# Fitting a nanobody to 7,8-dihydroneopterin aldolase

A surface rich in acidic side chains and exposed backbone is already well served by water. A binder has to replace the hydrogen bonds it displaces while covering the nonpolar patches in between. That is the problem at this site on 7,8-dihydroneopterin aldolase from unclassified Candidatus Peregrinibacteria.

Target: MDTIHIEDLMLSTCIGITDEERSKPQTVKISVWLRTDISKAAKTDDINDTIDYAEVAKQIQILGKQERKTIERFAEDISQMILQKFDTNDVSVSVRKYCLEETDSVAITIHRSLTS

Starting nanobody: QVQLVESGGGLVQAGDSLRLSCAASGRDSSIKAAGWFRQALGKEREFVAVISWNKPYTYYTDSVKGRFTISRDNAKNTVYLQMNSLKPEDTAVYYCARSTSRNFVYLTPSEQYDYWGQGTQVTVSS

Computed backbone of the complex, before any changes:
């Protein structure tokens, strides 16, 4: 299956378990794997025959304006947005946060499919 | 080519319900979504609702949320608009449309639609 990959989209969002952590934006990195057939766009060179990854990125940034406690919630919201607003039934989403002193980062990676 | 025909319009009183239908003749397997637009006298055509053809995605303009429901019957190649709690400001010619875009978030501007019906009049008296 062909894959459209958005690697390490940086965005600022208010996220964290405590009110203090959520009071200031944090930079997170978002990666997305959209599994879908892009063979028609390869012939037509028409954005309507593929998924517009710039629009996916824009919609993720809009979602990032909401506050959340967990990166799991953010990854879930991103996956559901993509599965609803774009013509793909199979998506993976990774959200990476830089919040622990003992490690470079923490990430959640989820996989979601419609009717598969 | 695909031709779209709306039906179900008419004159009703405020608070009434109507169901619009949009049947298509011909097939285009690249159609990915169907929508409804409306145009009141002296105003520009405005987006009402969209439904994806193979997914559970629907989206509505704010003024109709909770009152209107878009649905589809893929076997009959038909899209419906159930309009409840009608108000005089819902008075317009209603147009159905179909789109081949794979990006459903694009589908509020009318220029993103490839096929259009001729329209059906809905008039809501107070």
């Amino acid at each position: 299956m062909d894959t459209i990959h958005i690697e390490d989209l940086m965005l600022s969002t208010c996220i964290g378990i405590t009110d203090e952590e959520r009071s200031k934006p944090q930079t997170v990195k978002i990666s997305v794997w959209l599994r879908t057939d892009i063979s028609k766009a390869a012939k037509t060179d028409d954005i309507n025959d593929t998924i517009d990854y710039a629009e996916v990125a824009k919609q993720i940034q809009i979602l990032g304006k909401q506050e959340r406690k967990t990166i799991e919630r953010f990854a879930e919201d991103i996956s559901q947005m993509i599965l609803q607003k774009f013509d793909t039934n199979d998506v993976s989403v990774s959200v990476r946060k830089y919040c622990l002193e003992e490690t470079d980062s923490v990430a959640i990676t989820i996989h979601r499919s419609l009717t598969s | 080519q695909v031709q779209l025909v709306e039906s179900g319009g008419g004159l009703v009183q405020a608070g009434d319900s109507l169901r619009l239908s949009c049947a298509a003749s011909g097939r285009d397997s690249s159609i990915k979504a169907a929508g409804w637009f409306r145009q009141a006298l002296g105003k520009e055509r405005e987006f009402v609702a969209v439904i994806s053809w193979n997914k559970p995605y629907t989206y509505y303009t704010d003024s109709v949320k909770g009152r209107f429901t878009i649905s589809r019957d893929n076997a009959k190649n038909t899209v419906y608009l159930q309009m409840n709690s009608l108000k005089p400001e819902d008075t317009a010619v209603y147009y159905c449309a179909r789109s081949t875009s794979r990006n459903f978030v694009y589908l509020t501007p009318s220029e993103q639609y490839d096929y259009w019906g001729q329209g059906t009049q809905v008039t809501v008296s107070s």

Numbering runs sequentially along each chain, without an antibody scheme. Initially, the binder's CDR3 loop lies against target residues including I47 to D52, E55 and K85 to D87. CDR2 meets the stretch around Q84, and CDR1 reaches D87. All structures and outcomes here come from computation, and none has been measured.

## Trial 1: Y57V, N103F and F104Y

Problem: How does the starting design respond to Y57V in CDR2 with N103F and F104Y in CDR3?

Solution: It ranks far worse, so the starting design remains the current lead. The variant has no reliable modelled placement. Originally, binder Y57 rests on target Q84 and K85, F104 covers target K85 to D87, and N103 hydrogen-bonds to the target backbone at I47, T50 and D52. Phenylalanine's side chain cannot make those bonds, a plausible cost, though any of the mutations could contribute.

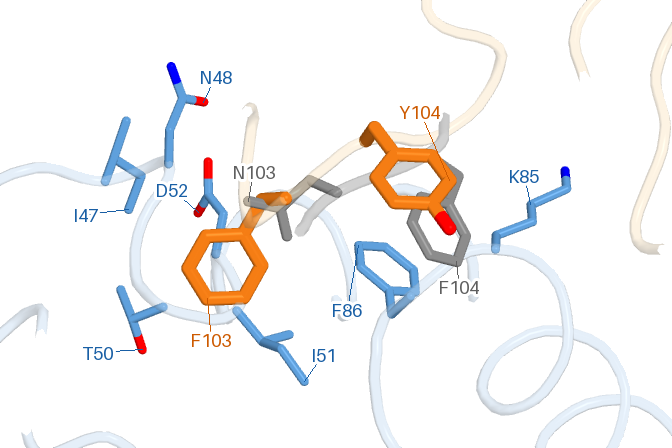
N103F and F104Y are overlaid on the earlier pose near target T50, D52 and F86, with old side chains gray, new ones orange and target residues blue. Only one of the repeated predictions is pictured each time, with dashes for its possible hydrogen bonds; a bond that most other predictions lack is treated as absent in the text.

## Trial 2: Y106L

Problem: What happens when Y106L replaces a CDR3 aromatic ring with a smaller, aliphatic group?

Solution: Predicted affinity is higher, and Y106L is carried forward. Tyrosine hydrogen-bonds to target D52 and lies against D52 and E55. Leucine keeps the E55 contact, while binder V105 gains one with target Q59 and binder S101 loses its hydrogen bond to target N48. The tyrosine hydroxyl appears dispensable, perhaps because water serves D52 equally well.

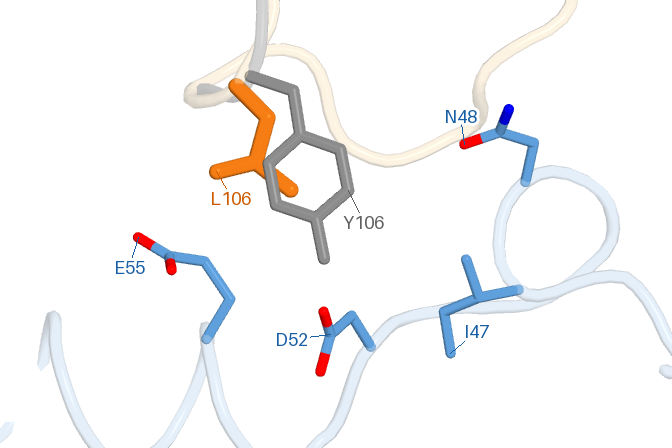
Y106L is shown with target D52 and E55.

## Trial 3: K55R and E111D

Problem: Do the charge-preserving mutations K55R in CDR2 and E111D in CDR3 make a difference?

Solution: The pair is predicted to be advantageous and joins the current lead. Arginine retains lysine's hydrogen bonds to target N89 and the L83 and T88 backbone. It adds a bond to the target's F86 backbone, a salt bridge with D87, and packing against Q84, D87 and L114. Binder N54 also gains a bond to D87.

Arginine's broad guanidinium group suits such clustered acceptors. Binder position 111 makes no lasting contact either way, so K55R is the likelier cause, although it is not tested alone.

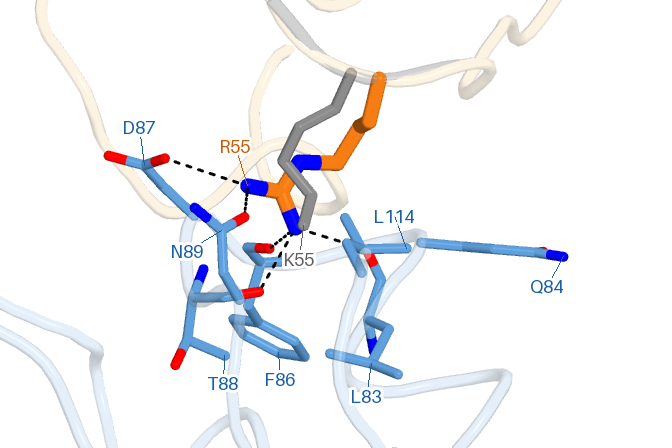
K55R is shown among target L83, F86, D87, T88 and N89.

## Trial 4: V105P

Problem: How does CDR3 take the mutation V105P?

Solution: Predicted affinity is much lower, and valine stays. V105 nestles among target E55, Q59, K85 and F86 and shares a backbone hydrogen bond with K85. Proline, which has no amide hydrogen, loses that bond and touches only K85 and F86. The binder's K32 salt bridge and N54 hydrogen bond to target D87 also disappear, suggesting a wider disturbance.

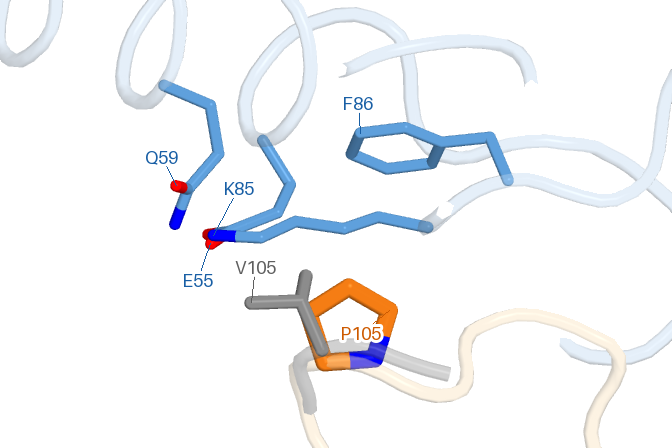
V105P is shown with target E55, Q59, K85 and F86.

## Trial 5: Y57M and V105L

Problem: What follows from combining Y57M in CDR2 with V105L in CDR3?

Solution: The variant ranks far worse and is dropped. Methionine preserves tyrosine's packing against target Q84 and K85, and leucine keeps valine's neighbours. However, the backbone bond from position 105 to target K85 is gone, as are the links from binder K32 and N54 to target D87. The larger leucine may displace the loop, but its effect cannot be separated from methionine's.

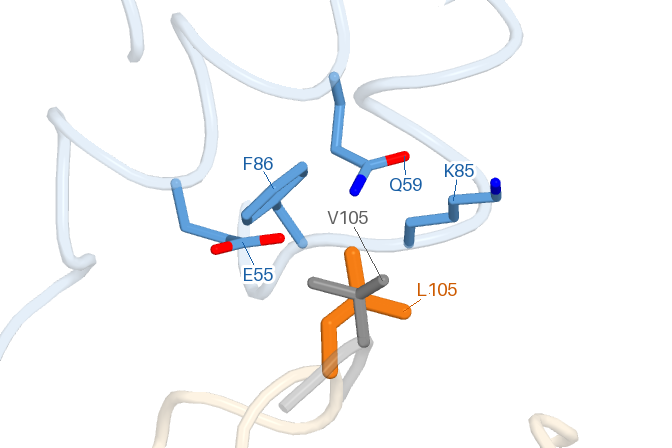
V105L appears beside target E55, Q59, K85 and F86.

## Trial 6: R102N and N103D

Problem: What is the effect of making CDR3 more negative with R102N and N103D?

Solution: The pair is predicted to be severely damaging and is not kept. No dependable bound structure emerges. In the current lead, binder R102 forms a salt bridge with target D87 and hydrogen-bonds to T36 and the backbone of D37, D49 and D87. Binder N103 bonds to the target backbone at T50 and D52. Removing a cation and adding an anion among so many acids probably undoes this network.

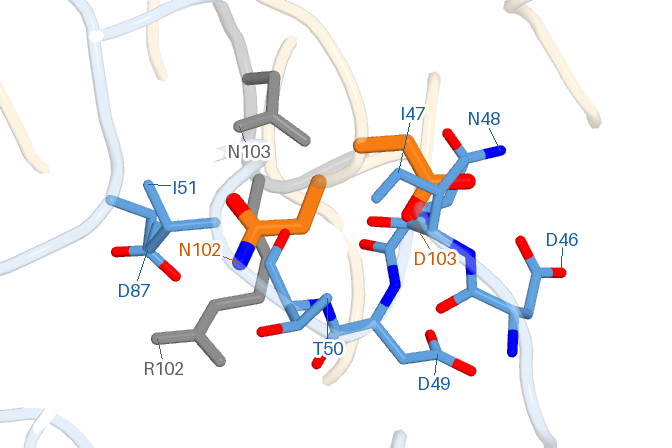
R102N and N103D are overlaid on the earlier pose near target D49, T50 and D87.

## Trial 7: F104Y

Problem: What does F104Y, which adds a hydroxyl in CDR3, do alone?

Solution: Predicted affinity is lower, so phenylalanine remains. Tyrosine keeps the backbone bond to target K85 and the packing along K85 to D87, and adds a hydrogen bond to D87. Meanwhile, binder N54 loses its own bond to D87, and binder R55 loses its bond to target L83 and contact with Q84. The hydroxyl may be competing with CDR2.

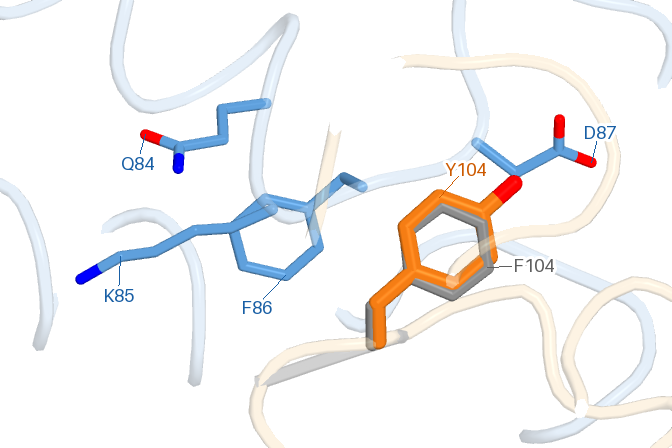
F104Y is shown with target K85, F86 and D87.

## Trial 8: W53L, P56D and Q112K

Problem: How do W53L and P56D in CDR2 fare alongside Q112K in CDR3?

Solution: The variant ranks better, and all three enter the current lead. Binder position 53 has no stable target contact before or after, D56 gains a faint one with target Q84, and position 112 only grazes target N48 in both forms. These contacts do not explain the gain.

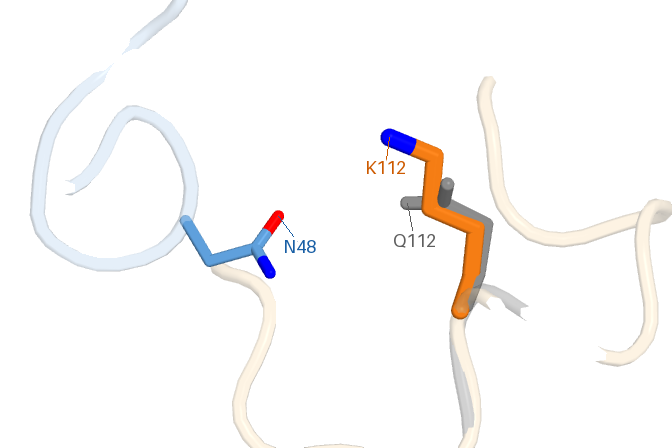
Q112K is shown with target N48.

## Trial 9: V105S

Problem: What comes of placing a small, polar side chain in CDR3 with V105S?

Solution: Serine is predicted to be highly damaging, and the current lead stands. Of valine's contacts, only packing against target K85 survives. The backbone bond goes, along with the contacts to target E55, Q59 and F86. Valine's branched, nonpolar shape probably helps hold the backbone in place.

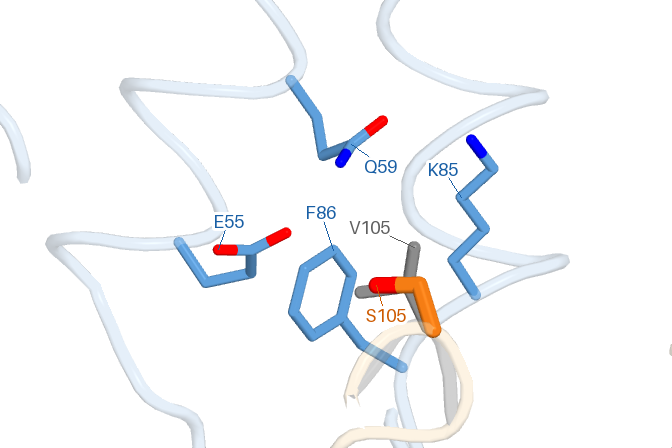
V105S is drawn with target E55, Q59, K85 and F86.

## Trial 10: S101N and L106I

Problem: Where do the CDR3 mutations S101N and L106I leave the design?

Solution: They are predicted to be tolerated, ranking about the same, and are not adopted. Asparagine adds a hydrogen bond to target N48, which serine simply touches. Isoleucine contacts target E55, whereas leucine by now reaches D52 too. Binder R102 loses its backbone bond with target N48 and its contact with I51, so gains and losses may cancel.

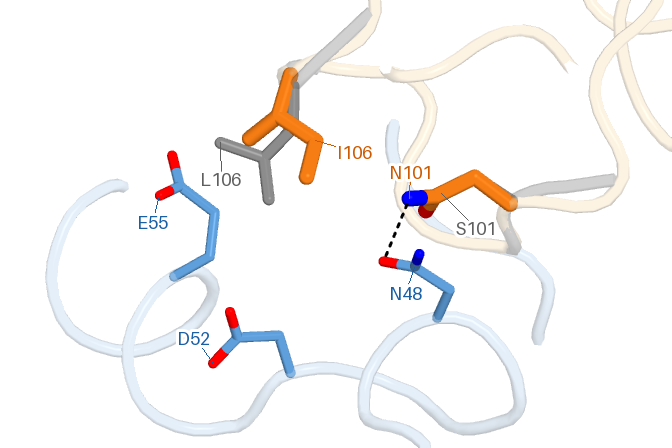
S101N and L106I are shown with target N48, D52 and E55.

## Trial 11: D56L and S101Y

Problem: What results from D56L in CDR2 together with S101Y in CDR3?

Solution: Predicted affinity is far lower, and neither is retained. Leucine makes a backbone hydrogen bond to target Q84, which aspartate only brushes, and tyrosine touches target N48 as serine does. Binder R102 loses the same contacts as in trial 10, so those losses alone do not explain the drop. Tyrosine's bulk or the removal of aspartate could matter.

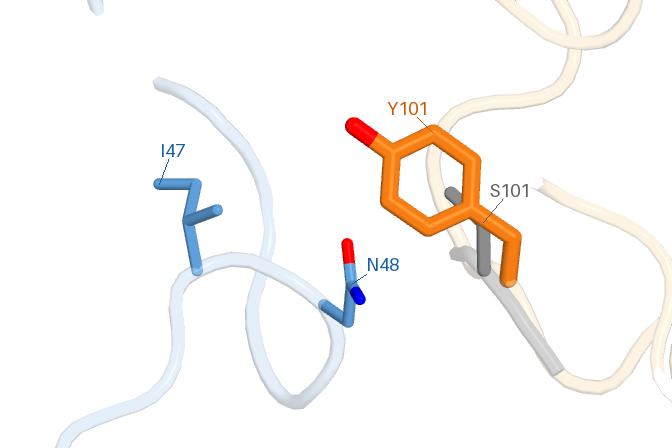
S101Y appears beside target I47 and N48.

## Trial 12: N54G, V105Y and L106A

Problem: How does the design do with N54G in CDR2 plus V105Y and L106A in CDR3?

Solution: It ranks much worse, leaving the current lead unchanged. Glycine gives up the hydrogen bond to target D87, and alanine no longer reaches D52 or E55. Tyrosine touches target Q59 and K85 but loses E55, F86 and the K85 backbone bond. Each mutation removes contacts, so none can be singled out.

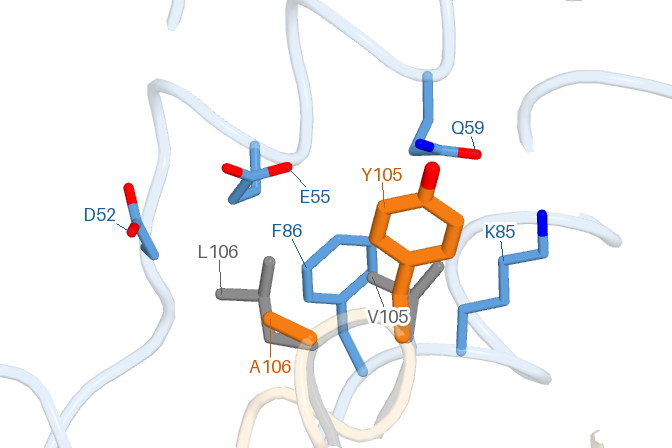
V105Y and L106A are shown with target D52, E55, Q59, K85 and F86.

## Trial 13: K32F and D56E

Problem: What changes with K32F in CDR1 and D56E in CDR2?

Solution: The pair is predicted to be damaging and is discarded. Phenylalanine still lies against target D87 but cannot form lysine's salt bridge, and glutamate loses the faint contact with target Q84. The missing charge pair is a likely cost, apparently not repaid by a new hydrogen bond from binder S30 to target K40.

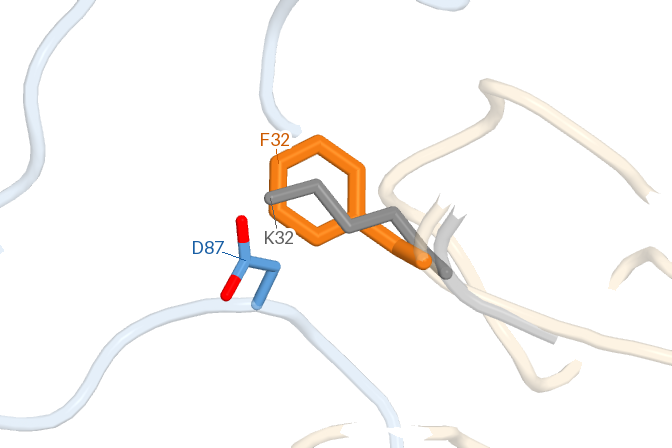
K32F is shown with target D87.

## Trial 14: N103E and F104M

Problem: How do the adjacent CDR3 mutations N103E and F104M perform?

Solution: Predicted affinity is much lower, so both are set aside. Glutamate keeps asparagine's bond to the target's D52 backbone but loses the one to T50, and it brings negative charge close to D52. Methionine retains the contacts with target K85 but leaves F86 and D87. Repulsion and reduced packing probably both contribute.

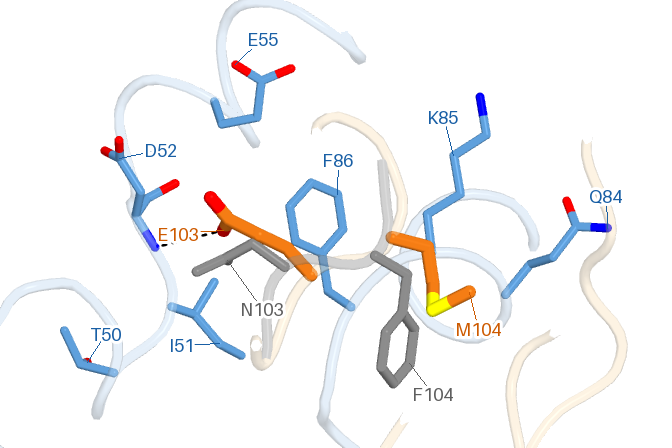
N103E and F104M appear with target T50, D52, K85, F86 and D87.

## Trial 15: V105H

Problem: What happens when V105H puts an imidazole ring into CDR3?

Solution: Histidine ranks far worse, and valine is kept. The new residue hydrogen-bonds to target Q59 and still touches E55 and K85, but loses F86 and the K85 backbone bond. An added polar contact seems a poor exchange for valine's fit.

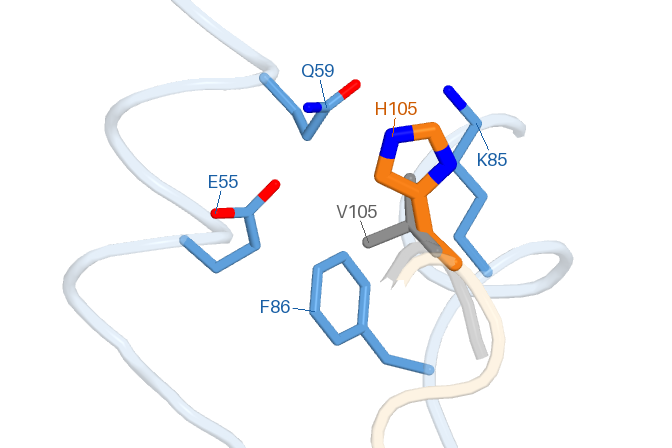
V105H is shown among target E55, Q59, K85 and F86.

## The final design

The best design comes from trial 8 and carries W53L, K55R, P56D, Y106L, E111D and Q112K. It ranks far better than the start, and its interface is predicted with confidence.

Final nanobody: QVQLVESGGGLVQAGDSLRLSCAASGRDSSIKAAGWFRQALGKEREFVAVISLNRDYTYYTDSVKGRFTISRDNAKNTVYLQMNSLKPEDTAVYYCARSTSRNFVLLTPSDKYDYWGQGTQVTVSS

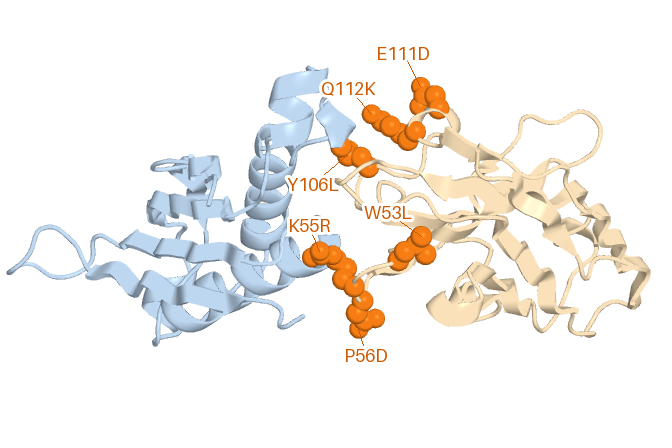
The final complex shows the target in pale blue and the binder in pale orange, with side chains that differ from the start as orange spheres.

## What this target wants from a binder

The predictions favor a CDR3 core of R102, N103, F104 and V105: a cation for target D87, a neutral amide for the exposed backbone, an aromatic ring without a hydroxyl, and a compact, branched side chain beside target F86. Every variant that replaces V105 loses the backbone bond to target K85 and ranks far worse.

Around that core, they favor binder K32, N54 and R55, which offer target D87 positive charge and hydrogen bond donors, and leucine over tyrosine at 106. The modest changes S101N and L106I are tolerated together.

The predictions argue against acids at binder position 103, removing the cations around target D87, and gaining a side-chain hydrogen bond at the expense of backbone pairing or neighbouring contacts.